Researcher: The target is a bacterial response regulator, possibly just one domain of it: MKKILIVDDSVSIANAMRRALESLRYEVETLHESATFFDGRVTAFDPDLLILDINMPRFDGFYVLEMAKKINTCPRAKFLMCSTKIFEQDLNRARSLGADDFLIKPFNAAELTAKISALIGPP

The starting binder is a nanobody: QVQLVESGGGLVQAGGSLRLSCAASGSVSGILQMGWYRQAPGKQRELVAAIYGNGSISYADSVKGRFTISRDNAKNTVYLQMNSLKPGDTAVYYCNLVQAGEHPPVVYWGQGTQVTVSS

Co-folded model of the target and the binder:
Amino acid sequence: MKKILIVDDSVSIANAMRRALESLRYEVETLHESATFFDGRVTAFDPDLLILDINMPRFDGFYVLEMAKKINTCPRAKFLMCSTKIFEQDLNRARSLGADDFLIKPFNAAELTAKISALIGPP
Amino acid sequence: QVQLVESGGGLVQAGGSLRLSCAASGSVSGILQMGWYRQAPGKQRELVAAIYGNGSISYADSVKGRFTISRDNAKNTVYLQMNSLKPGDTAVYYCNLVQAGEHPPVVYWGQGTQVTVSS
């Protein structure tokens, strides 16, 4: 069973994604505060995919992405960045830091499923 | 700036024990993580054990029950007690410290200390 970690400070968005992906038989966990990325739960979960919101308080998605890569926190994971707006500068920055793909909010279940299937395959 | 100094490595027979220490000095504030990684030749550097800023602890599955990480609250020093050592534990062990920053995040690594476990 493929494991997906969602890091998004919007509880409602994270829970909606969680339920859609669980209905497709992925194992899903959510973090609603980016600081908890650094408290050991991520290492224990060992995700195949990390869906990482860019705009978060304290530690934004770029900070989390860069740190995760520097300390190899999620060694098997693909990184899917998520945002309501993505400027070309943000795309270039995320790619240089090691992001694998991007998803622009709002999206429907089909768009979400297509991105996840392309990155990590079926559940 | 932060400097990390590891000590305690060496040669030991299988089943033996070693205790590593890592002292952090300098501008040590905002610690998100202190921990130990290891790297065997031809392998990626992997997490062995970490203490996070909130006090929680992680271990790699391969060392659970054999290794214990601890921290001296006053000295910014982290220890790794390694018991029941196996030849597969042979690697260079690196201390690290992850410090909160605005951007980019700041990661410090020690110089590494060799641990060799002979059968």

Where do they meet?

Modeller: The site includes the target's helical residues Phe38, Asp39, Tyr63, Met67, Lys70 and Ile71, with Gly40, Phe59 and Asn72 in loops. The nanobody reaches it with all three binding loops, or CDRs, and with framework residues Tyr37 and Arg45. Numbering is sequential along each chain and follows no antibody scheme. All structures and binding effects here are predictions rather than measurements, and they may be mistaken.

Researcher: What does the edit L32K do? The binder's Leu32, in CDR1, rests against the target's Phe38 and Phe59.

Modeller: It scores below the starting design and has no reliable docking position. A charged lysine is probably a poor partner for aromatic rings that had a compact, greasy neighbour. Leu32 stays.

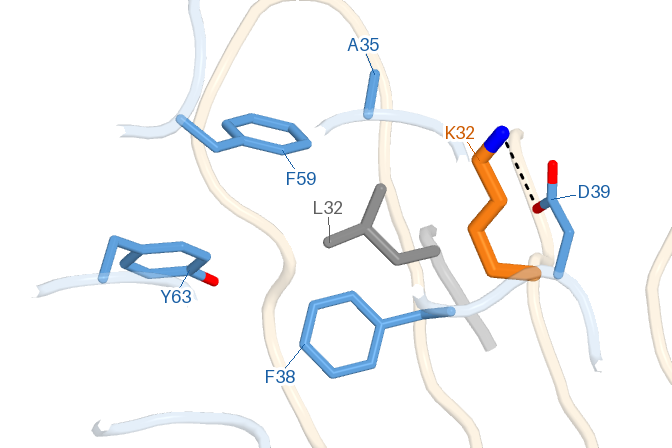
L32K near the target's Phe38 and Phe59, with the old side chain gray, the new one orange and target residues blue. In every panel, a dashed line is a polar contact in that particular model; only those that persist from model to model count as bonds in the text.

Researcher: What about Y52I in CDR2? The binder's Tyr52 lies against the target's Phe38, Asp39 and Gly40.

Modeller: This variant scores below the starting design, and its placement is uncertain. Glycine has no side chain, so a flat ring can lie close to the backbone there. Branched isoleucine probably cannot copy that fit.

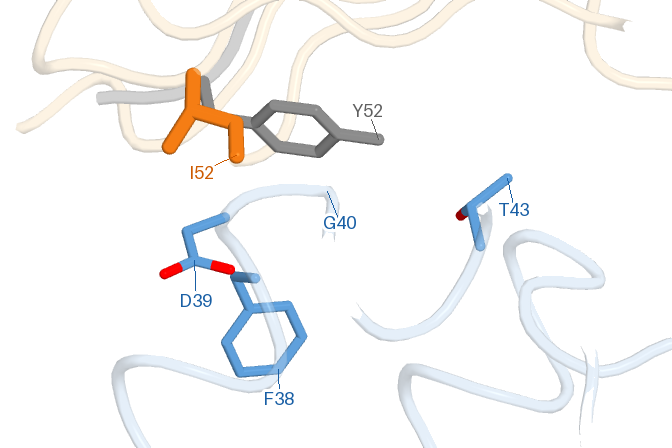
Y52I laid onto the earlier pose, beside the target's Phe38, Asp39, Gly40 and Thr43.

Researcher: In CDR3, the binder's Pro104 only grazes the target's Tyr63, Glu66 and Lys70. How does P104R fare?

Modeller: It scores above the starting design and becomes the current lead. Arg104 settles against Tyr63, and the binder's framework Trp109 gains contact with the target's Ile71. Arginine's long chain and flat, charged tip suit an aromatic neighbour, although removing proline may also let the loop adjust.

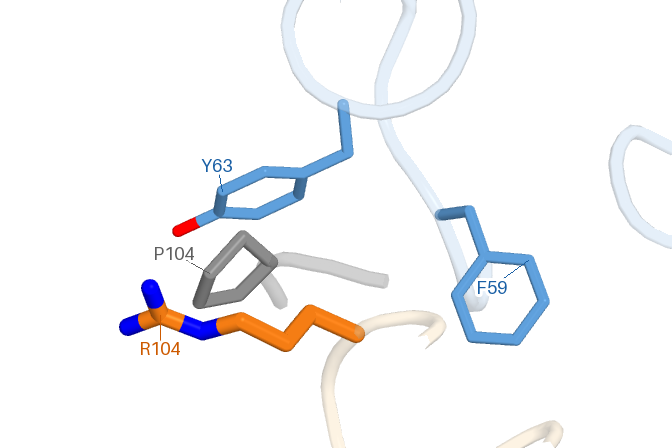
P104R near the target's Phe59 and Tyr63, with the old binder laid onto the new pose.

Researcher: With Arg104 in place, what happens with L32A, which shortens the leucine touching the target's Phe38 and Phe59?

Modeller: The variant scores below the current lead. Ala32 just brushes Phe38 and no longer reaches Phe59. A methyl group is nonpolar but seems too small to cover those rings.

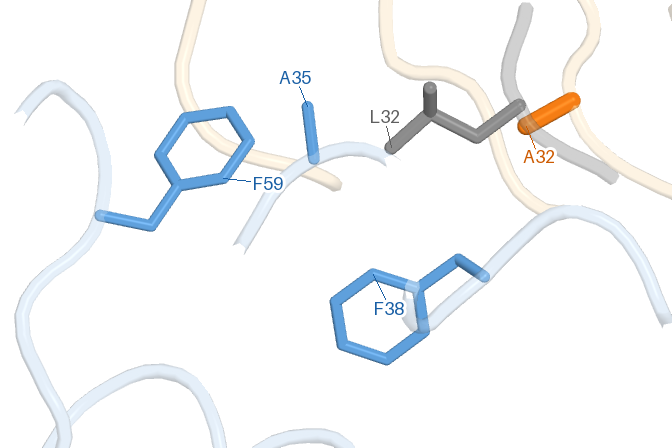
L32A beside the target's Ala35, Phe38 and Phe59.

Researcher: In this lead, the binder's Tyr52 touches Phe38, Asp39 and Gly40 and also hydrogen-bonds to the target's Thr43. What does Y52L give?

Modeller: It lands far below the current lead, with no dependable pose. Leucine remains hydrophobic, but it lacks both the flat ring and the hydroxyl, and either loss could contribute.

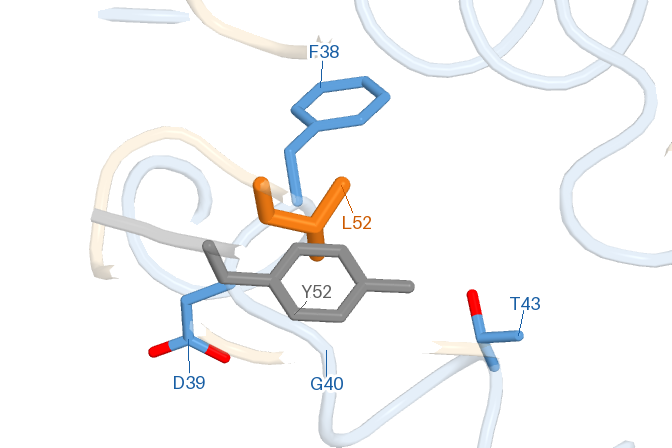
Y52L beside the target's Phe38, Asp39, Gly40 and Thr43.

Researcher: And Y52M, putting a flexible side chain where the tyrosine makes those same contacts?

Modeller: That scores far below the current lead too, and the prediction cannot place the binder with confidence. Methionine can bend to fit many surfaces, but flexibility apparently does not substitute for a broad, rigid face.

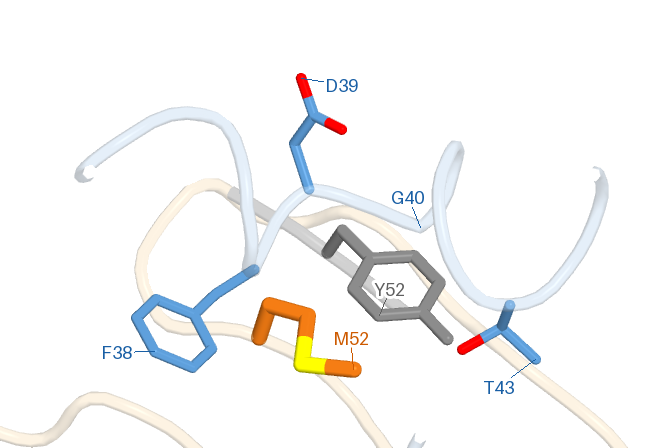
Y52M near the target's Phe38, Asp39, Gly40 and Thr43.

Researcher: The binder's Arg104 leans on the target's Tyr63. How does R104H compare?

Modeller: It scores about level with the current lead, which keeps Arg104. Histidine lies against Tyr63 as well. Both side chains have a flat, polar group, and since histidine is usually neutral, a full positive charge may be unnecessary.

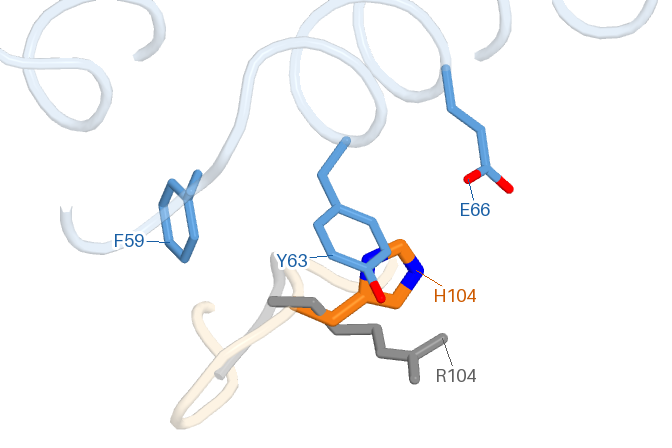
R104H with the target's Phe59, Tyr63 and Glu66.

Researcher: What about Y52R, replacing the tyrosine that covers the target's Phe38 to Gly40 and bonds to Thr43?

Modeller: The result is far below the current lead, without a trustworthy pose. In principle arginine could pair with the target's Asp39, but that possibility does not appear to make up for losing the aromatic ring.

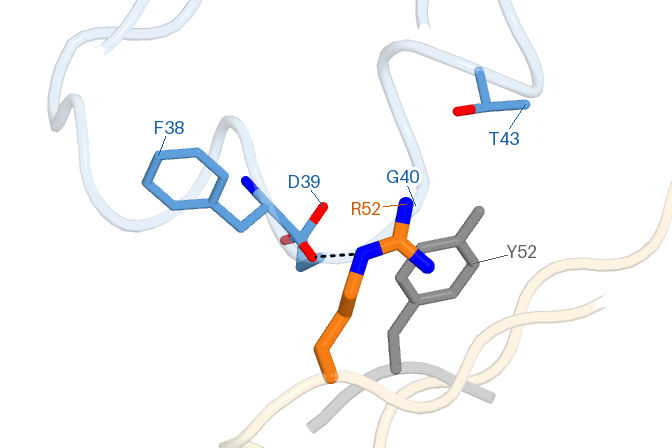
Y52R alongside the target's Phe38, Asp39, Gly40 and Thr43.

Researcher: The binder's Gln33, in CDR1, makes only glancing contact with the target's Ile71. What does Q33F do?

Modeller: It roughly ties with the current lead and is not carried forward. Phe33 nestles against the target's Met67 and Ile71, and the pose shifts. The binder's Ser58 now meets Thr43, Pro105 meets Glu66, and the Gly101 backbone hydrogen-bonds to Tyr63.

In exchange, the binder's Arg45 loses its backbone hydrogen bond to Asn72, Val98 leaves Ile71, and Arg104 leaves Tyr63. The gains and losses plausibly cancel, so a good local fit need not improve the whole interface.

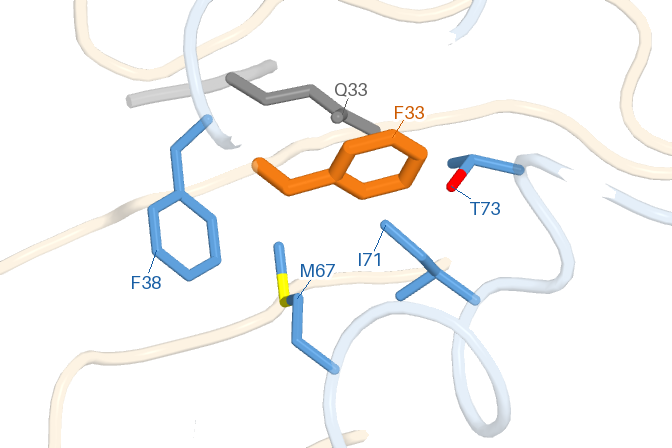
Q33F among the target's Phe38, Met67, Ile71 and Thr73.

Researcher: The binder's Gly101, in CDR3, has no consistent target contact in the current lead. What happens with G101L?

Modeller: It scores far above the current lead and takes its place. Leu101 only skims the target's Arg58 and Phe59, too lightly to explain such a gain. Glycine allows unusual backbone freedom, so replacing it may help hold the loop in a useful shape.

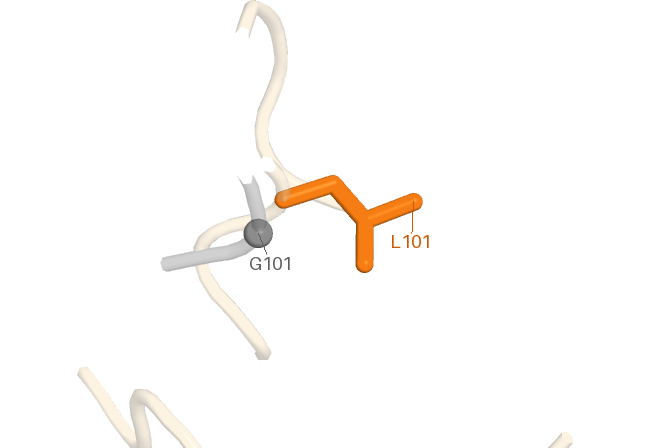
G101L, with no target residue close enough to be drawn.

Researcher: On the design with Leu101, how does R104I fare? The binder's arginine still rests on the target's Tyr63.

Modeller: The variant falls far below the current lead. Ile104 also touches Tyr63, so contact alone does not explain the drop. Isoleucine lacks the flat, polar group shared by arginine and histidine, and its branching near the backbone may strain the loop.

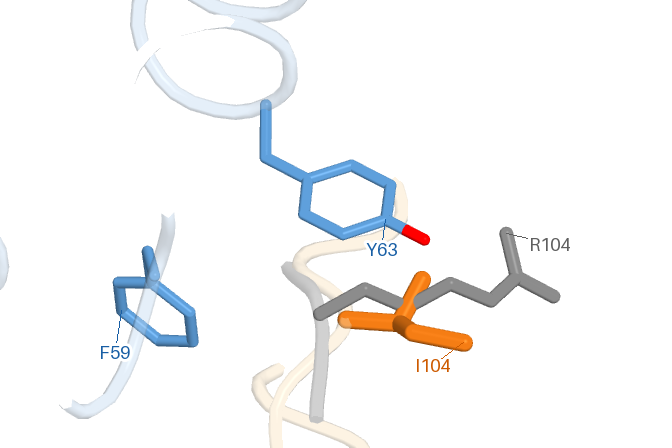
R104I next to the target's Phe59 and Tyr63.

Researcher: What does Y52I do in this background? The binder's Tyr52 touches Phe38, Asp39 and Gly40, now without the bond to Thr43.

Modeller: It scores far below the current lead, and no convincing pose emerges. Tyrosine is preferred even without that hydrogen bond, which suggests that the ring itself matters.

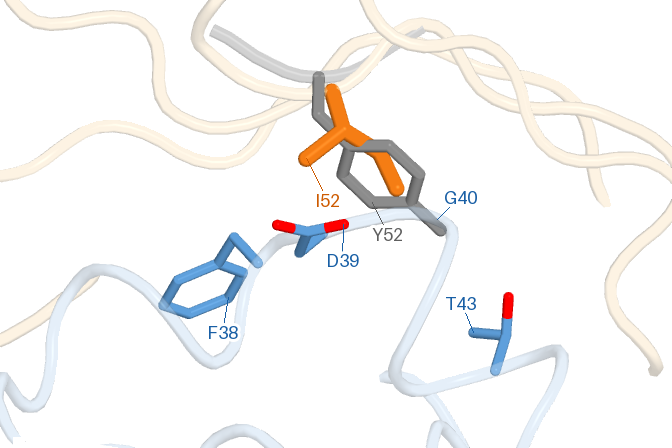
Y52I laid onto the earlier pose, near the target's Phe38, Asp39, Gly40 and Thr43.

Researcher: And Y52L on the same lead, with the tyrosine making those same contacts?

Modeller: Again the variant is far below the current lead, with its docking unresolved. Leucine branches farther from the backbone than isoleucine, but neither seems to reproduce tyrosine's flat fit.

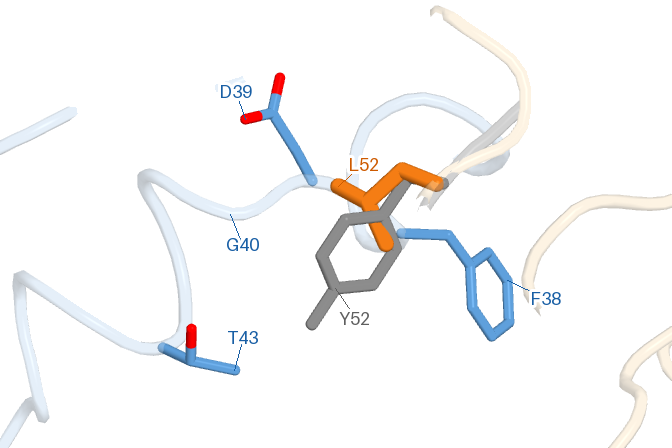
Y52L laid onto the earlier pose, by the target's Phe38, Asp39, Gly40 and Thr43.

Researcher: The binder's Leu32 still sits against the target's Phe38 and Phe59. What does an aromatic side chain do there, as in L32F?

Modeller: It scores far below the current lead and cannot be placed reliably. Aromatic rings often pack well together, but this one may be too bulky or rigid for the space. Taken with lysine and alanine, it suggests a need for both leucine's shape and its nonpolar character.

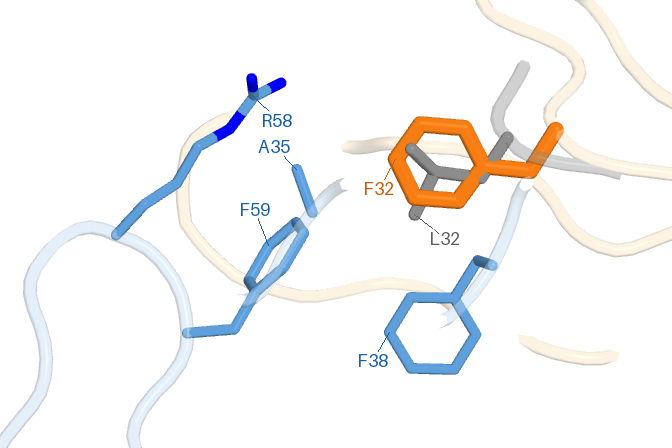
L32F amid the target's Ala35, Phe38, Arg58 and Phe59.

Researcher: What about V106A? The binder's Val106, in CDR3, has no lasting contact with the target.

Modeller: That variant ends up far below the current lead. Ala106 makes no stable contact either, so the interface offers no direct explanation. Valine may support the loop and position its neighbours Pro105 and Val107, which do touch the target.

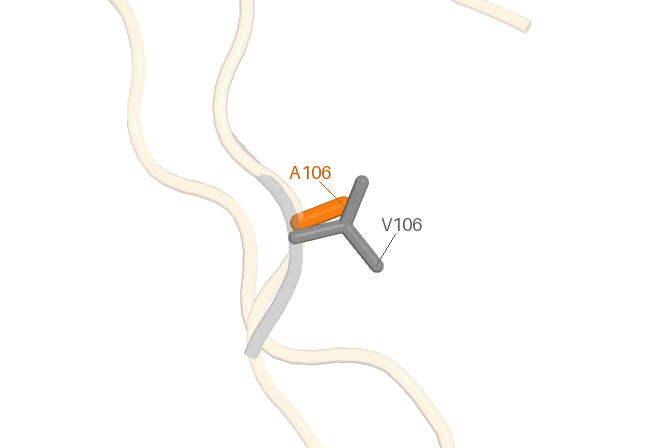
V106A, with no target residue near enough to show.

Researcher: The binder's Ser29, in CDR1, also lacks a regular target contact. How does S29F compare?

Modeller: It scores above the current lead and is carried forward. Phe29 makes no persistent target contact itself. Elsewhere, the binder's Val98 gains contact with the target's Met67, while Pro105 loses contact with Tyr63. The ring might adjust packing between the binder's loops, but the contacts leave the cause open.

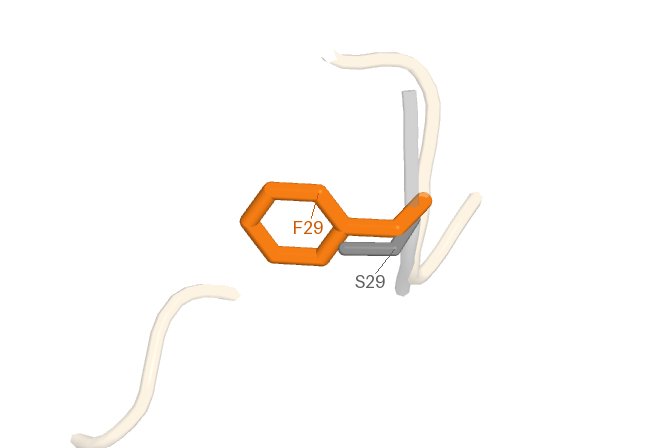
S29F, with no target residue within drawing range.

Researcher: With Phe29 present, the binder's Tyr52 lies on the target's Asp39 and Gly40. What does Y52R do here?

Modeller: It scores far below the current lead, with no well-defined pose. Even when tyrosine no longer rests on Phe38, its fit along this stretch appears to be something arginine cannot supply.

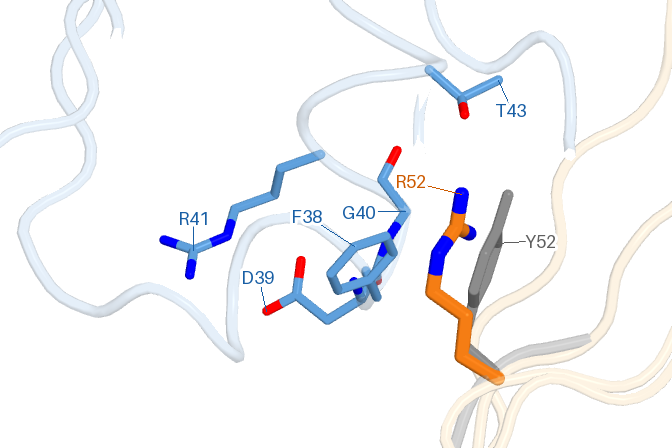
Y52R laid onto the earlier pose, near the target's Phe38, Asp39, Gly40, Arg41 and Thr43.

Researcher: Which design is best overall?

Modeller: The one combining P104R, G101L and S29F, which scores far above the start and has a confidently predicted interface. Its sequence is: QVQLVESGGGLVQAGGSLRLSCAASGSVFGILQMGWYRQAPGKQRELVAAIYGNGSISYADSVKGRFTISRDNAKNTVYLQMNSLKPGDTAVYYCNLVQALEHRPVVYWGQGTQVTVSS

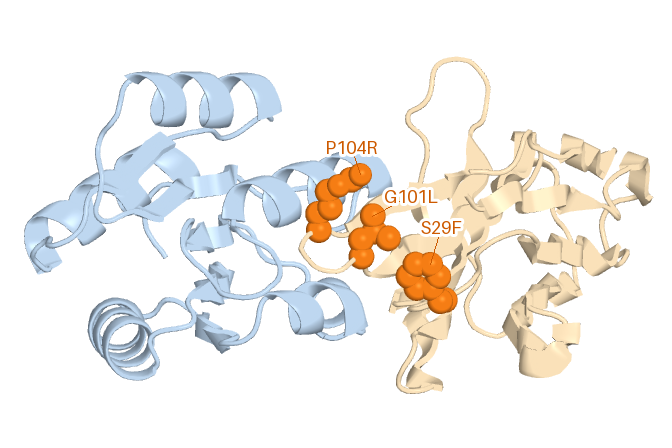
The final complex, with the target pale blue, the binder pale orange and the side chains changed by S29F, G101L and P104R as orange spheres.

Researcher: What does this target want from a binder?

Modeller: The predictions favor nonpolar cover for its aromatic and aliphatic surface. The binder's Leu32 and Pro105 meet the target's Phe38 and Phe59. Pro105, Val98 and Val107 cover Met67, while Val98, Val107, Tyr37 and Trp109 gather around Ile71. Hydrogen bonds add to this: the binder's Asn54 and Ser56 reach the Asp39 backbone, Tyr37 reaches the Ile71 backbone, and the Arg45 backbone reaches Asn72. Of these binder positions, only 32 is probed by an edit.

There, the predictions favor leucine over charged, smaller or aromatic replacements. At binder position 52 they favor tyrosine against the target's Asp39 and Gly40, and argue against isoleucine, leucine, methionine and arginine. At 104, a flat, polar group such as arginine's or histidine's suits the target's Tyr63, and isoleucine is best avoided. They also favor Leu101, Phe29 and keeping Val106, despite little or no target contact, possibly because these residues shape the loops that do the binding.